Scientist: The target is a heavy metal transport/detoxification protein from Propionibacteriaceae. How does a nanobody grip a site that combines an acidic helix, a loop and a basic strand?

The target sequence: MKSKYVVTGMTCGHCVNHVTEEVSALPGVRKVKVKLDDGSMAITSAEPIDFDAIKAAVTEAGEDYQVQPA

The starting nanobody: QVQLVESGGGLVQAGGSLRLSCAASGFTSSTLNEGWYRQAPGKEREFVAAIRWRGGRTYYADSVKGRFTISRDNAKNTVYLQMNSLKPEDTAVYYCAVEELSSSDYHRTYYYWGQGTQVTVSS

A model of the two together, with the target as the first chain:
């Protein structure tokens, strides 16, 4: 399944890589695409991923980052 | 390339404890998690626990929270699963796994699997 989010606070490609890694590490995530330009994040997973887990992963990538459902 | 060797499985009475070990090598900068999955007869393989390669953040399936603890000894490149308060429903083949981001598609995850170790919990 695909789910879509917006991540704010990212300022460089390095930031995108950290968010990608932390979100990809969540159990059940198969694919993550994050774009710096608009902050969009698309997650492909076997089952729905709890939004609180997504928030925690994004915060782990950078304390100033925030995420909202798209 | 990632190589995995599991050990520590066996037969134990309900309420008992076991500690599984997974010796792993061949990690890359793309390594995300080391972890454990299990598969009981007639059921699909399910997630048990994982530890983030960078930072050490841990994840647990709801069915094992409070009873199982995952940890890593970086000096030995070994991940442990401490299983306490075991129940008959924990009976399964336990697989060590390493999750990486694909080098040819940075947006996709990829798994390496061990051979599995049997855990049997008798009542």
């Amino acid at each position: 399944m695909k789910s879509k989010y917006v991540v704010t606070g990212m300022t460089c490609g390095h930031c995108v890589n950290h968010v990608t890694e932390e979100v990809s590490a969540l159990p059940g995530v198969r694919k993550v695409k994050v774009k710096l330009d608009d902050g969009s994040m698309a997650i492909t997973s076997a089952e729905p991923i709890d939004f609180d887990a997504i928030k925690a992963a994004v915060t782990e990538a950078g304390e100033d980052y925030q995420v909202q459902p798209a | 390339q990632v190589q995995l060797v599991e050990s520590g499985g066996g037969l134990v009475q309900a309420g008992g404890s076991l500690r599984l070990s997974c010796a792993a090598s061949g990690f890359t900068s793309s390594t995300l998690n080391e972890g454990w999955y299990r598969q009981a007869p007639g059921k699909e393989r399910e997630f048990v626990a994982a530890i983030r390669w960078r930072g050490g953040r841990t994840y647990y399936a709801d069915s094992v929270k409070g009873r199982f603890t995952i940890s890593r000894d970086n000096a030995k490149n070994t991940v442990y699963l401490q299983m306490n308060s075991l129940k008959p429903e924990d009976t399964a083949v336990y697989y060590c796994a390493v999750e990486e981001l694909s080098s040819s598609d940075y947006h996709r995850t990829y798994y390496y699997w061990g051979q599995g170790t049997q855990v049997t919990v008798s009542s």

Colleague: The structures and outcomes here are model predictions, so experiments might disagree. Numbering runs sequentially along each chain, without an antibody scheme.

Scientist: If Asn33Thr in CDR1 were the only change to the nanobody, would binding stay the same?

Colleague: No, it is predicted to increase. Asn33 hydrogen-bonds to the backbone of target Ala25, while threonine simply rests against that residue. The contacts don't explain the gain, but Thr33 is kept.

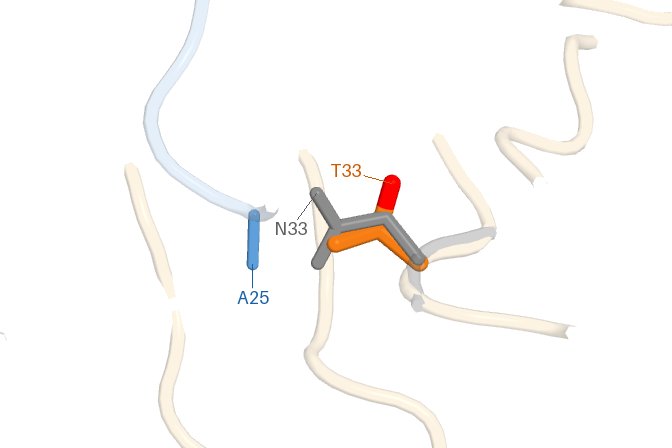
Asn33Thr beside target Ala25, with the old side chain gray, the new one orange and the target blue. These views use one predicted model apiece and draw its polar contacts as dashes; a bond that most other predictions lack is treated as absent in the text.

Scientist: Tell me whether Glu99Lys in CDR3 gains or loses affinity.

Colleague: It gains predicted affinity and is carried forward. Glu99 only grazes the target, whereas lysine hydrogen-bonds to the backbone of target Ser24, Leu26 and Val29. Its ammonium group probably suits the carbonyl oxygens exposed where the helix becomes a loop.

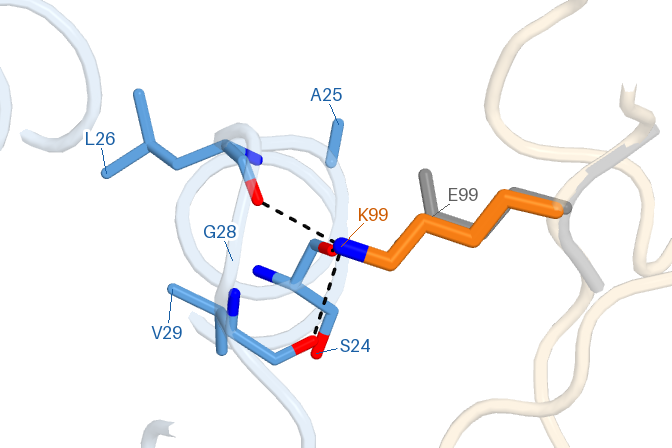
Glu99Lys beside target Ser24, Leu26 and Val29.

Scientist: Would Lys99Gln/Arg108Leu, both in CDR3, hurt binding?

Colleague: Yes, it's predicted to hurt. Of those backbone bonds, glutamine keeps only the one to target Ser24. Leu108 lies against target Lys31 as arginine does, so position 99 is the likelier cause.

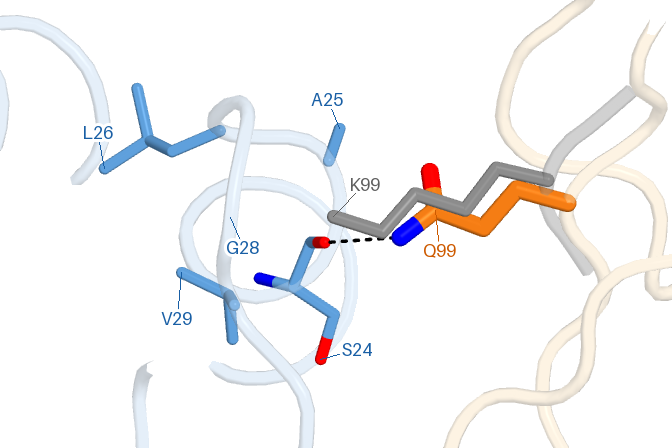
Lys99Gln beside target Ser24, Leu26 and Val29.

Scientist: If Lys99Leu/His107Gly/Thr109Tyr were the only difference from the best design so far, would binding hold steady?

Colleague: No, predicted binding falls sharply, with no reliable placement of the nanobody. Before the change, CDR3's His107 and Thr109 pair backbone to backbone with target Val32 and Arg30. Flexible glycine and bulky tyrosine might disturb that pairing, and leucine cannot replace lysine's hydrogen bonds.

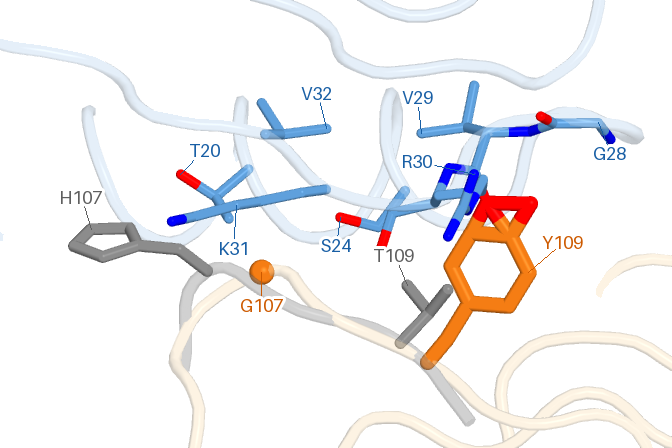
Thr109Tyr and His107Gly near target Arg30, Lys31 and Val32.

Scientist: Does the CDR3 mutant Leu101Arg gain or lose affinity?

Colleague: Neither; predicted affinity is about unchanged, so leucine stays. Leu101 touches target Glu21, while arginine hydrogen-bonds to target Asn17 and touches Thr20. Binder Arg52 gains a salt bridge to Glu21, but binder Tyr106 loses its Thr20 and Glu21 contacts, so the changes may cancel.

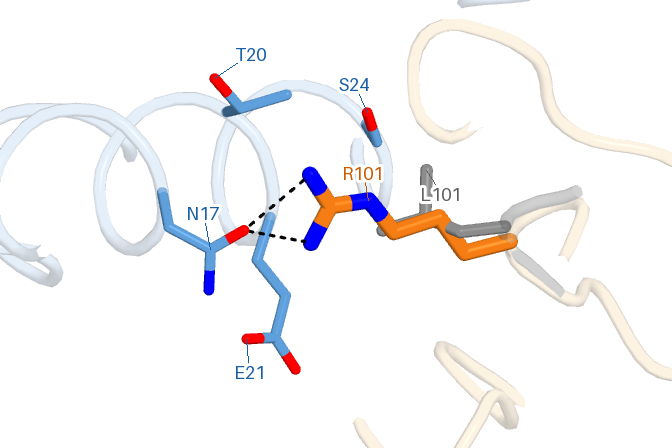
Leu101Arg near target Asn17, Thr20 and Glu21.

Scientist: Would Arg57Glu/Lys99Val/Leu101His weaken the grip?

Colleague: Yes, severely, in a prediction that settles on no clear pose. Valine cannot make Lys99's bonds, histidine replaces the leucine against target Glu21, and Glu57 in CDR2 could repel target Glu60. Their separate effects are unknown.

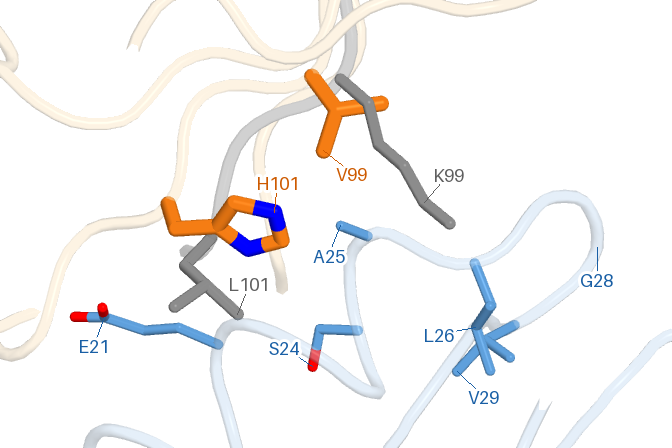
Lys99Val and Leu101His laid onto the earlier design's pose, near target Glu21, Ser24 and Val29.

Scientist: With Lys99Gly/Tyr106Phe/Thr109Ser, would binding remain the same?

Colleague: No, it is expected to drop greatly, and the pose is uncertain. This mutant removes the lysine side chain, the Tyr106 hydroxyl that bonds to target Glu21, and a methyl from Thr109, which lies against target Ser24 and Arg30. Any could contribute.

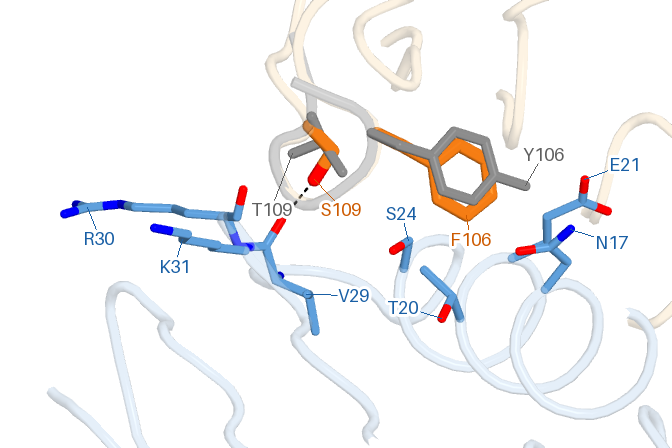
Thr109Ser and Tyr106Phe near target Glu21, Ser24 and Arg30.

Scientist: Tell me which way Thr109Phe/Tyr111Gln in CDR3 moves affinity.

Colleague: Predicted affinity falls a long way. Phe109 touches target Val29 and Arg30 but loses threonine's hydrogen bonds to their backbone. Tyr111 only brushes target Gly28, and Gln111 makes no lasting contact. That points toward position 109, without isolating it.

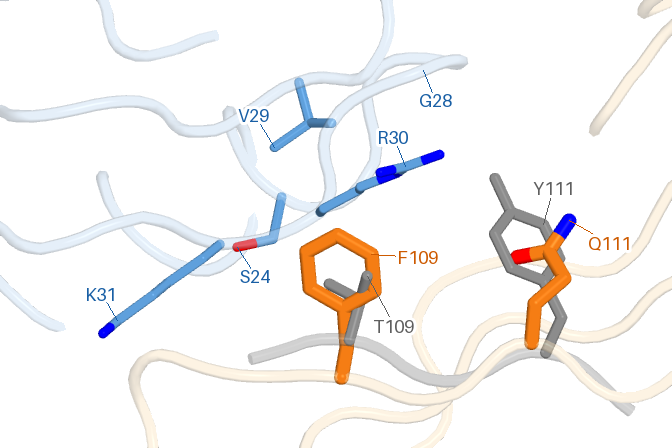
Thr109Phe/Tyr111Gln near target Gly28, Val29 and Arg30.

Scientist: Would Lys99Gln alone hurt?

Colleague: Yes, it's predicted to. Glutamine again bonds to target Ser24 but not Leu26 or Val29, and a regained salt bridge from binder Arg52 to target Glu21 doesn't compensate. A neutral amide seems a poor replacement for lysine's reach and charge.

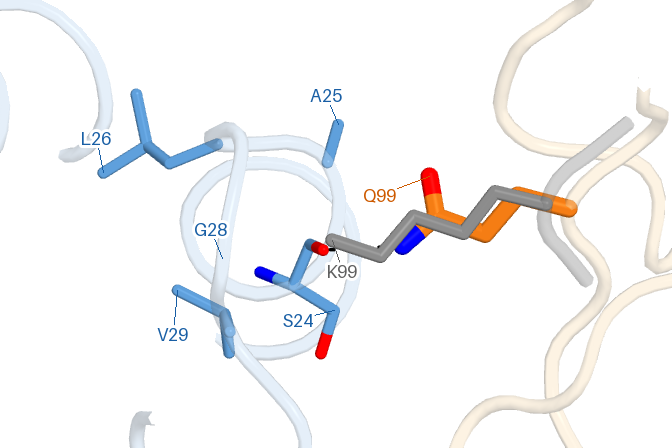
Lys99Gln near target Ser24, Leu26 and Val29.

Scientist: If Leu101Arg/Tyr106Phe were the only difference, would binding stay the same?

Colleague: Yes, roughly, by prediction, so neither is adopted. Arg101 bonds to target Asn17, and binder Arg52 bridges to Glu21. Phe106 gives up tyrosine's Glu21 bond and only skims target Thr20, apparently another even trade.

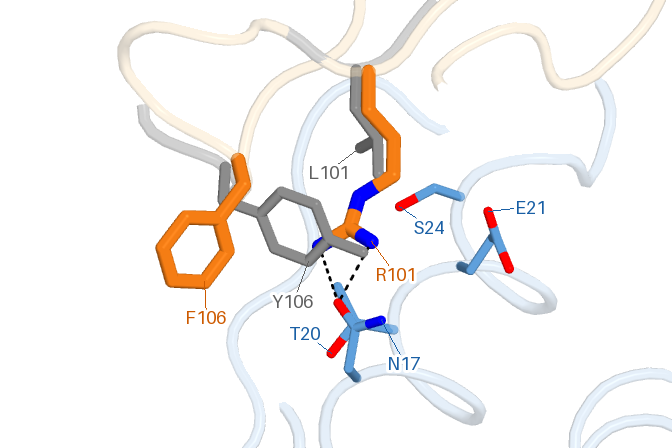
Leu101Arg/Tyr106Phe near target Asn17, Thr20 and Glu21.

Scientist: Does Leu101Arg/Ser104Tyr/Tyr106Arg, all in CDR3, gain or lose affinity?

Colleague: It gains predicted affinity and becomes the best design so far. Arg101 now forms a salt bridge with target Glu21 as well as bonding to Asn17. Arg106 hardly reaches target Thr20, and neither residue at 104 makes steady contact. Replacing Tyr106 may help Arg101 reach Glu21, but Phe106 doesn't have that effect, so credit belongs to the combination.

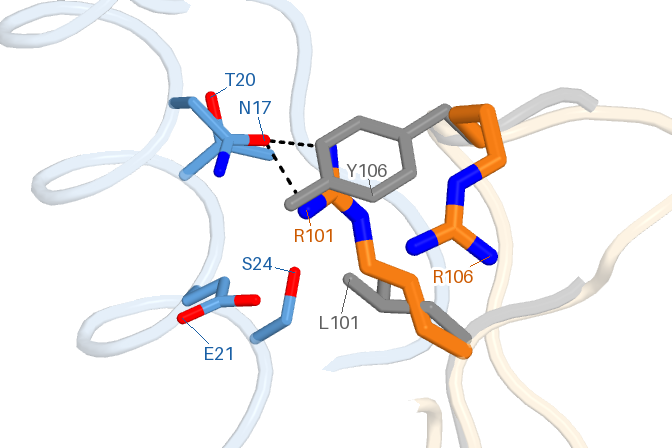
Leu101Arg and Tyr106Arg near target Asn17, Thr20 and Glu21.

Scientist: Would Arg101Phe hurt how this binder sticks?

Colleague: Yes, modelled binding weakens. Phenylalanine lies against target Thr20, Glu21 and Ser24 but loses the Asn17 bond and Glu21 salt bridge. Packing alone apparently cannot replace them.

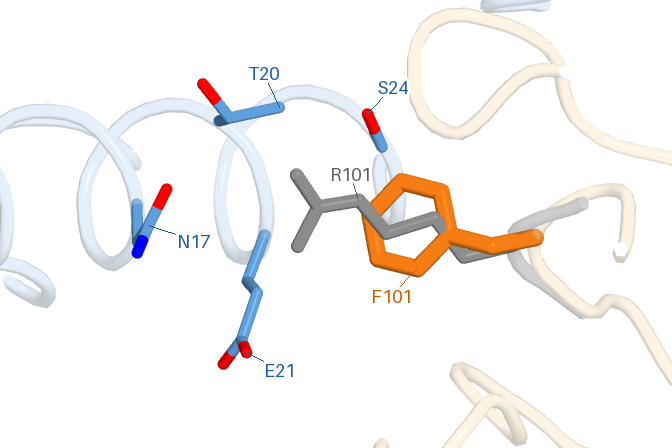
Arg101Phe near target Asn17, Thr20, Glu21 and Ser24.

Scientist: Would Arg54Val/Tyr59Phe in CDR2 leave binding unchanged?

Colleague: No, a large loss is predicted, with no dependable pose. Valine cannot form Arg54's salt bridge with target Glu21, and Tyr59, which rests on target Leu26 and Pro27, loses its hydroxyl. Either could matter.

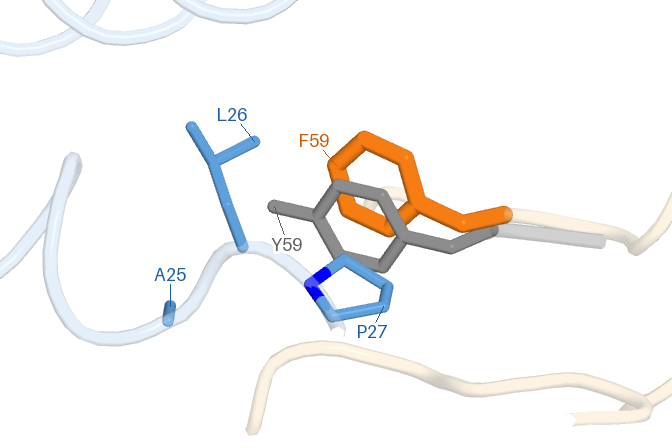
Tyr59Phe laid onto the earlier design's pose, beside target Leu26 and Pro27.

Scientist: Tell me whether Leu32Phe in CDR1 gains or loses affinity.

Colleague: It loses much of its predicted affinity and cannot be placed with confidence. Leu32 fits against target Ser24 and Ala25, where a larger, rigid ring may not have room.

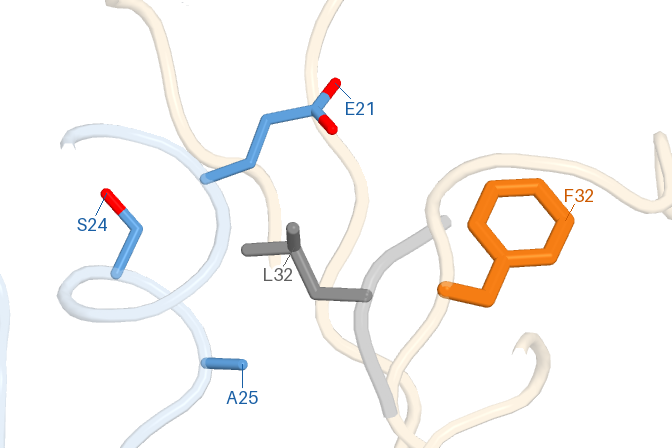
Leu32Phe beside target Glu21, Ser24 and Ala25.

Scientist: Would Arg108Tyr/Tyr110Glu in CDR3 hurt?

Colleague: No, it's predicted to help, and both are kept. Arg108 puts a positive charge near target Lys31; tyrosine keeps the packing, adds a hydrogen bond and presumably relieves repulsion. Position 110 has no stable target contact before or after, though its contribution can't be excluded.

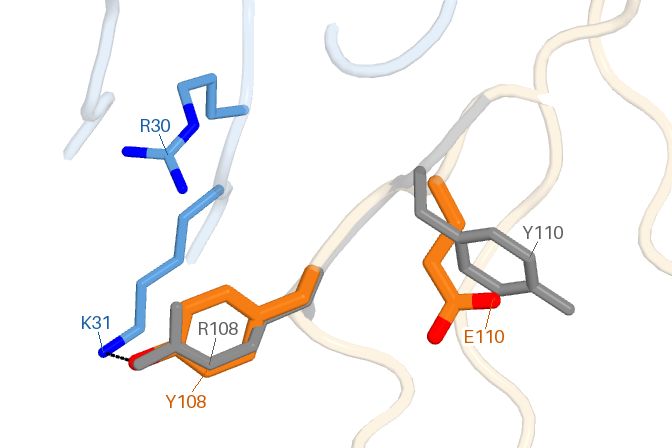
Arg108Tyr/Tyr110Glu near target Arg30 and Lys31.

Scientist: With Leu32Glu/Tyr59Phe/Lys99Ser added, would binding remain the same?

Colleague: No, computed binding drops steeply. Glu32 loses most of leucine's packing and brings negative charge near target Glu21, while Ser99 loses lysine's backbone bonds. Binder Arg101 and Thr109 also shed hydrogen bonds. Phe59 still rests on target Leu26 and Pro27, making it the least likely cause.

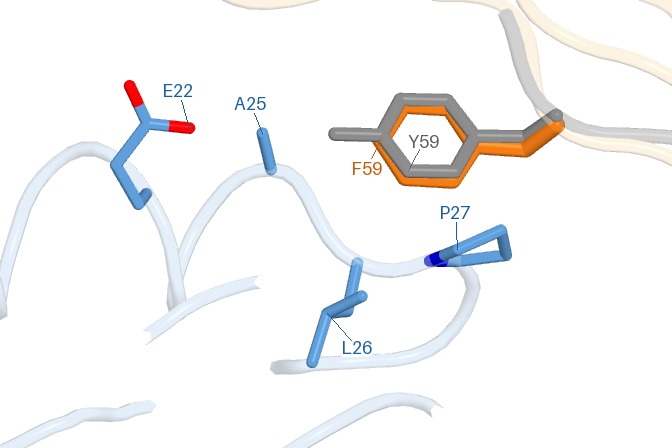
Tyr59Phe beside target Ala25, Leu26 and Pro27.

Scientist: Which design is best overall?

Colleague: The one carrying Asn33Thr/Glu99Lys/Leu101Arg/Ser104Tyr/Tyr106Arg/Arg108Tyr/Tyr110Glu. It is predicted to bind far better than the starting nanobody, with a confidently modelled interface.

Its sequence: QVQLVESGGGLVQAGGSLRLSCAASGFTSSTLTEGWYRQAPGKEREFVAAIRWRGGRTYYADSVKGRFTISRDNAKNTVYLQMNSLKPEDTAVYYCAVKERSSYDRHYTEYYWGQGTQVTVSS

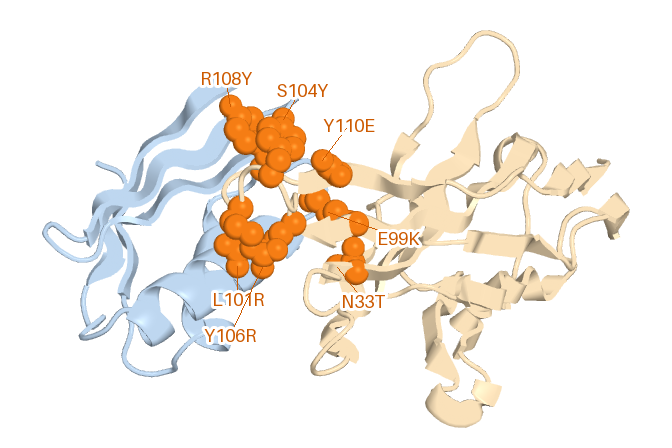
The whole final complex, with the target pale blue, the binder pale orange and side chains that differ from the start as orange spheres.

Scientist: What does this target want from a binder?

Colleague: The predictions favor lysine at 99 to bond with the backbone at the helix's end, and arginines at 52, 57 and 101 facing the target's glutamates, though Arg101 helps only in the combination with Tyr104 and Arg106. They favor Leu32 and Thr33 against target Ala25, with framework Phe47 and CDR2's Tyr59 on target Pro27. Along the strand, they favor backbone pairing through His107 and Thr109, with a neutral hydrogen-bonding residue such as Tyr108 beside target Lys31.

They argue against shorter, uncharged or acidic residues at 99, phenylalanine at 32 or 101 and, less certainly, aromatic bulk at 109 or like charges facing each other across the interface.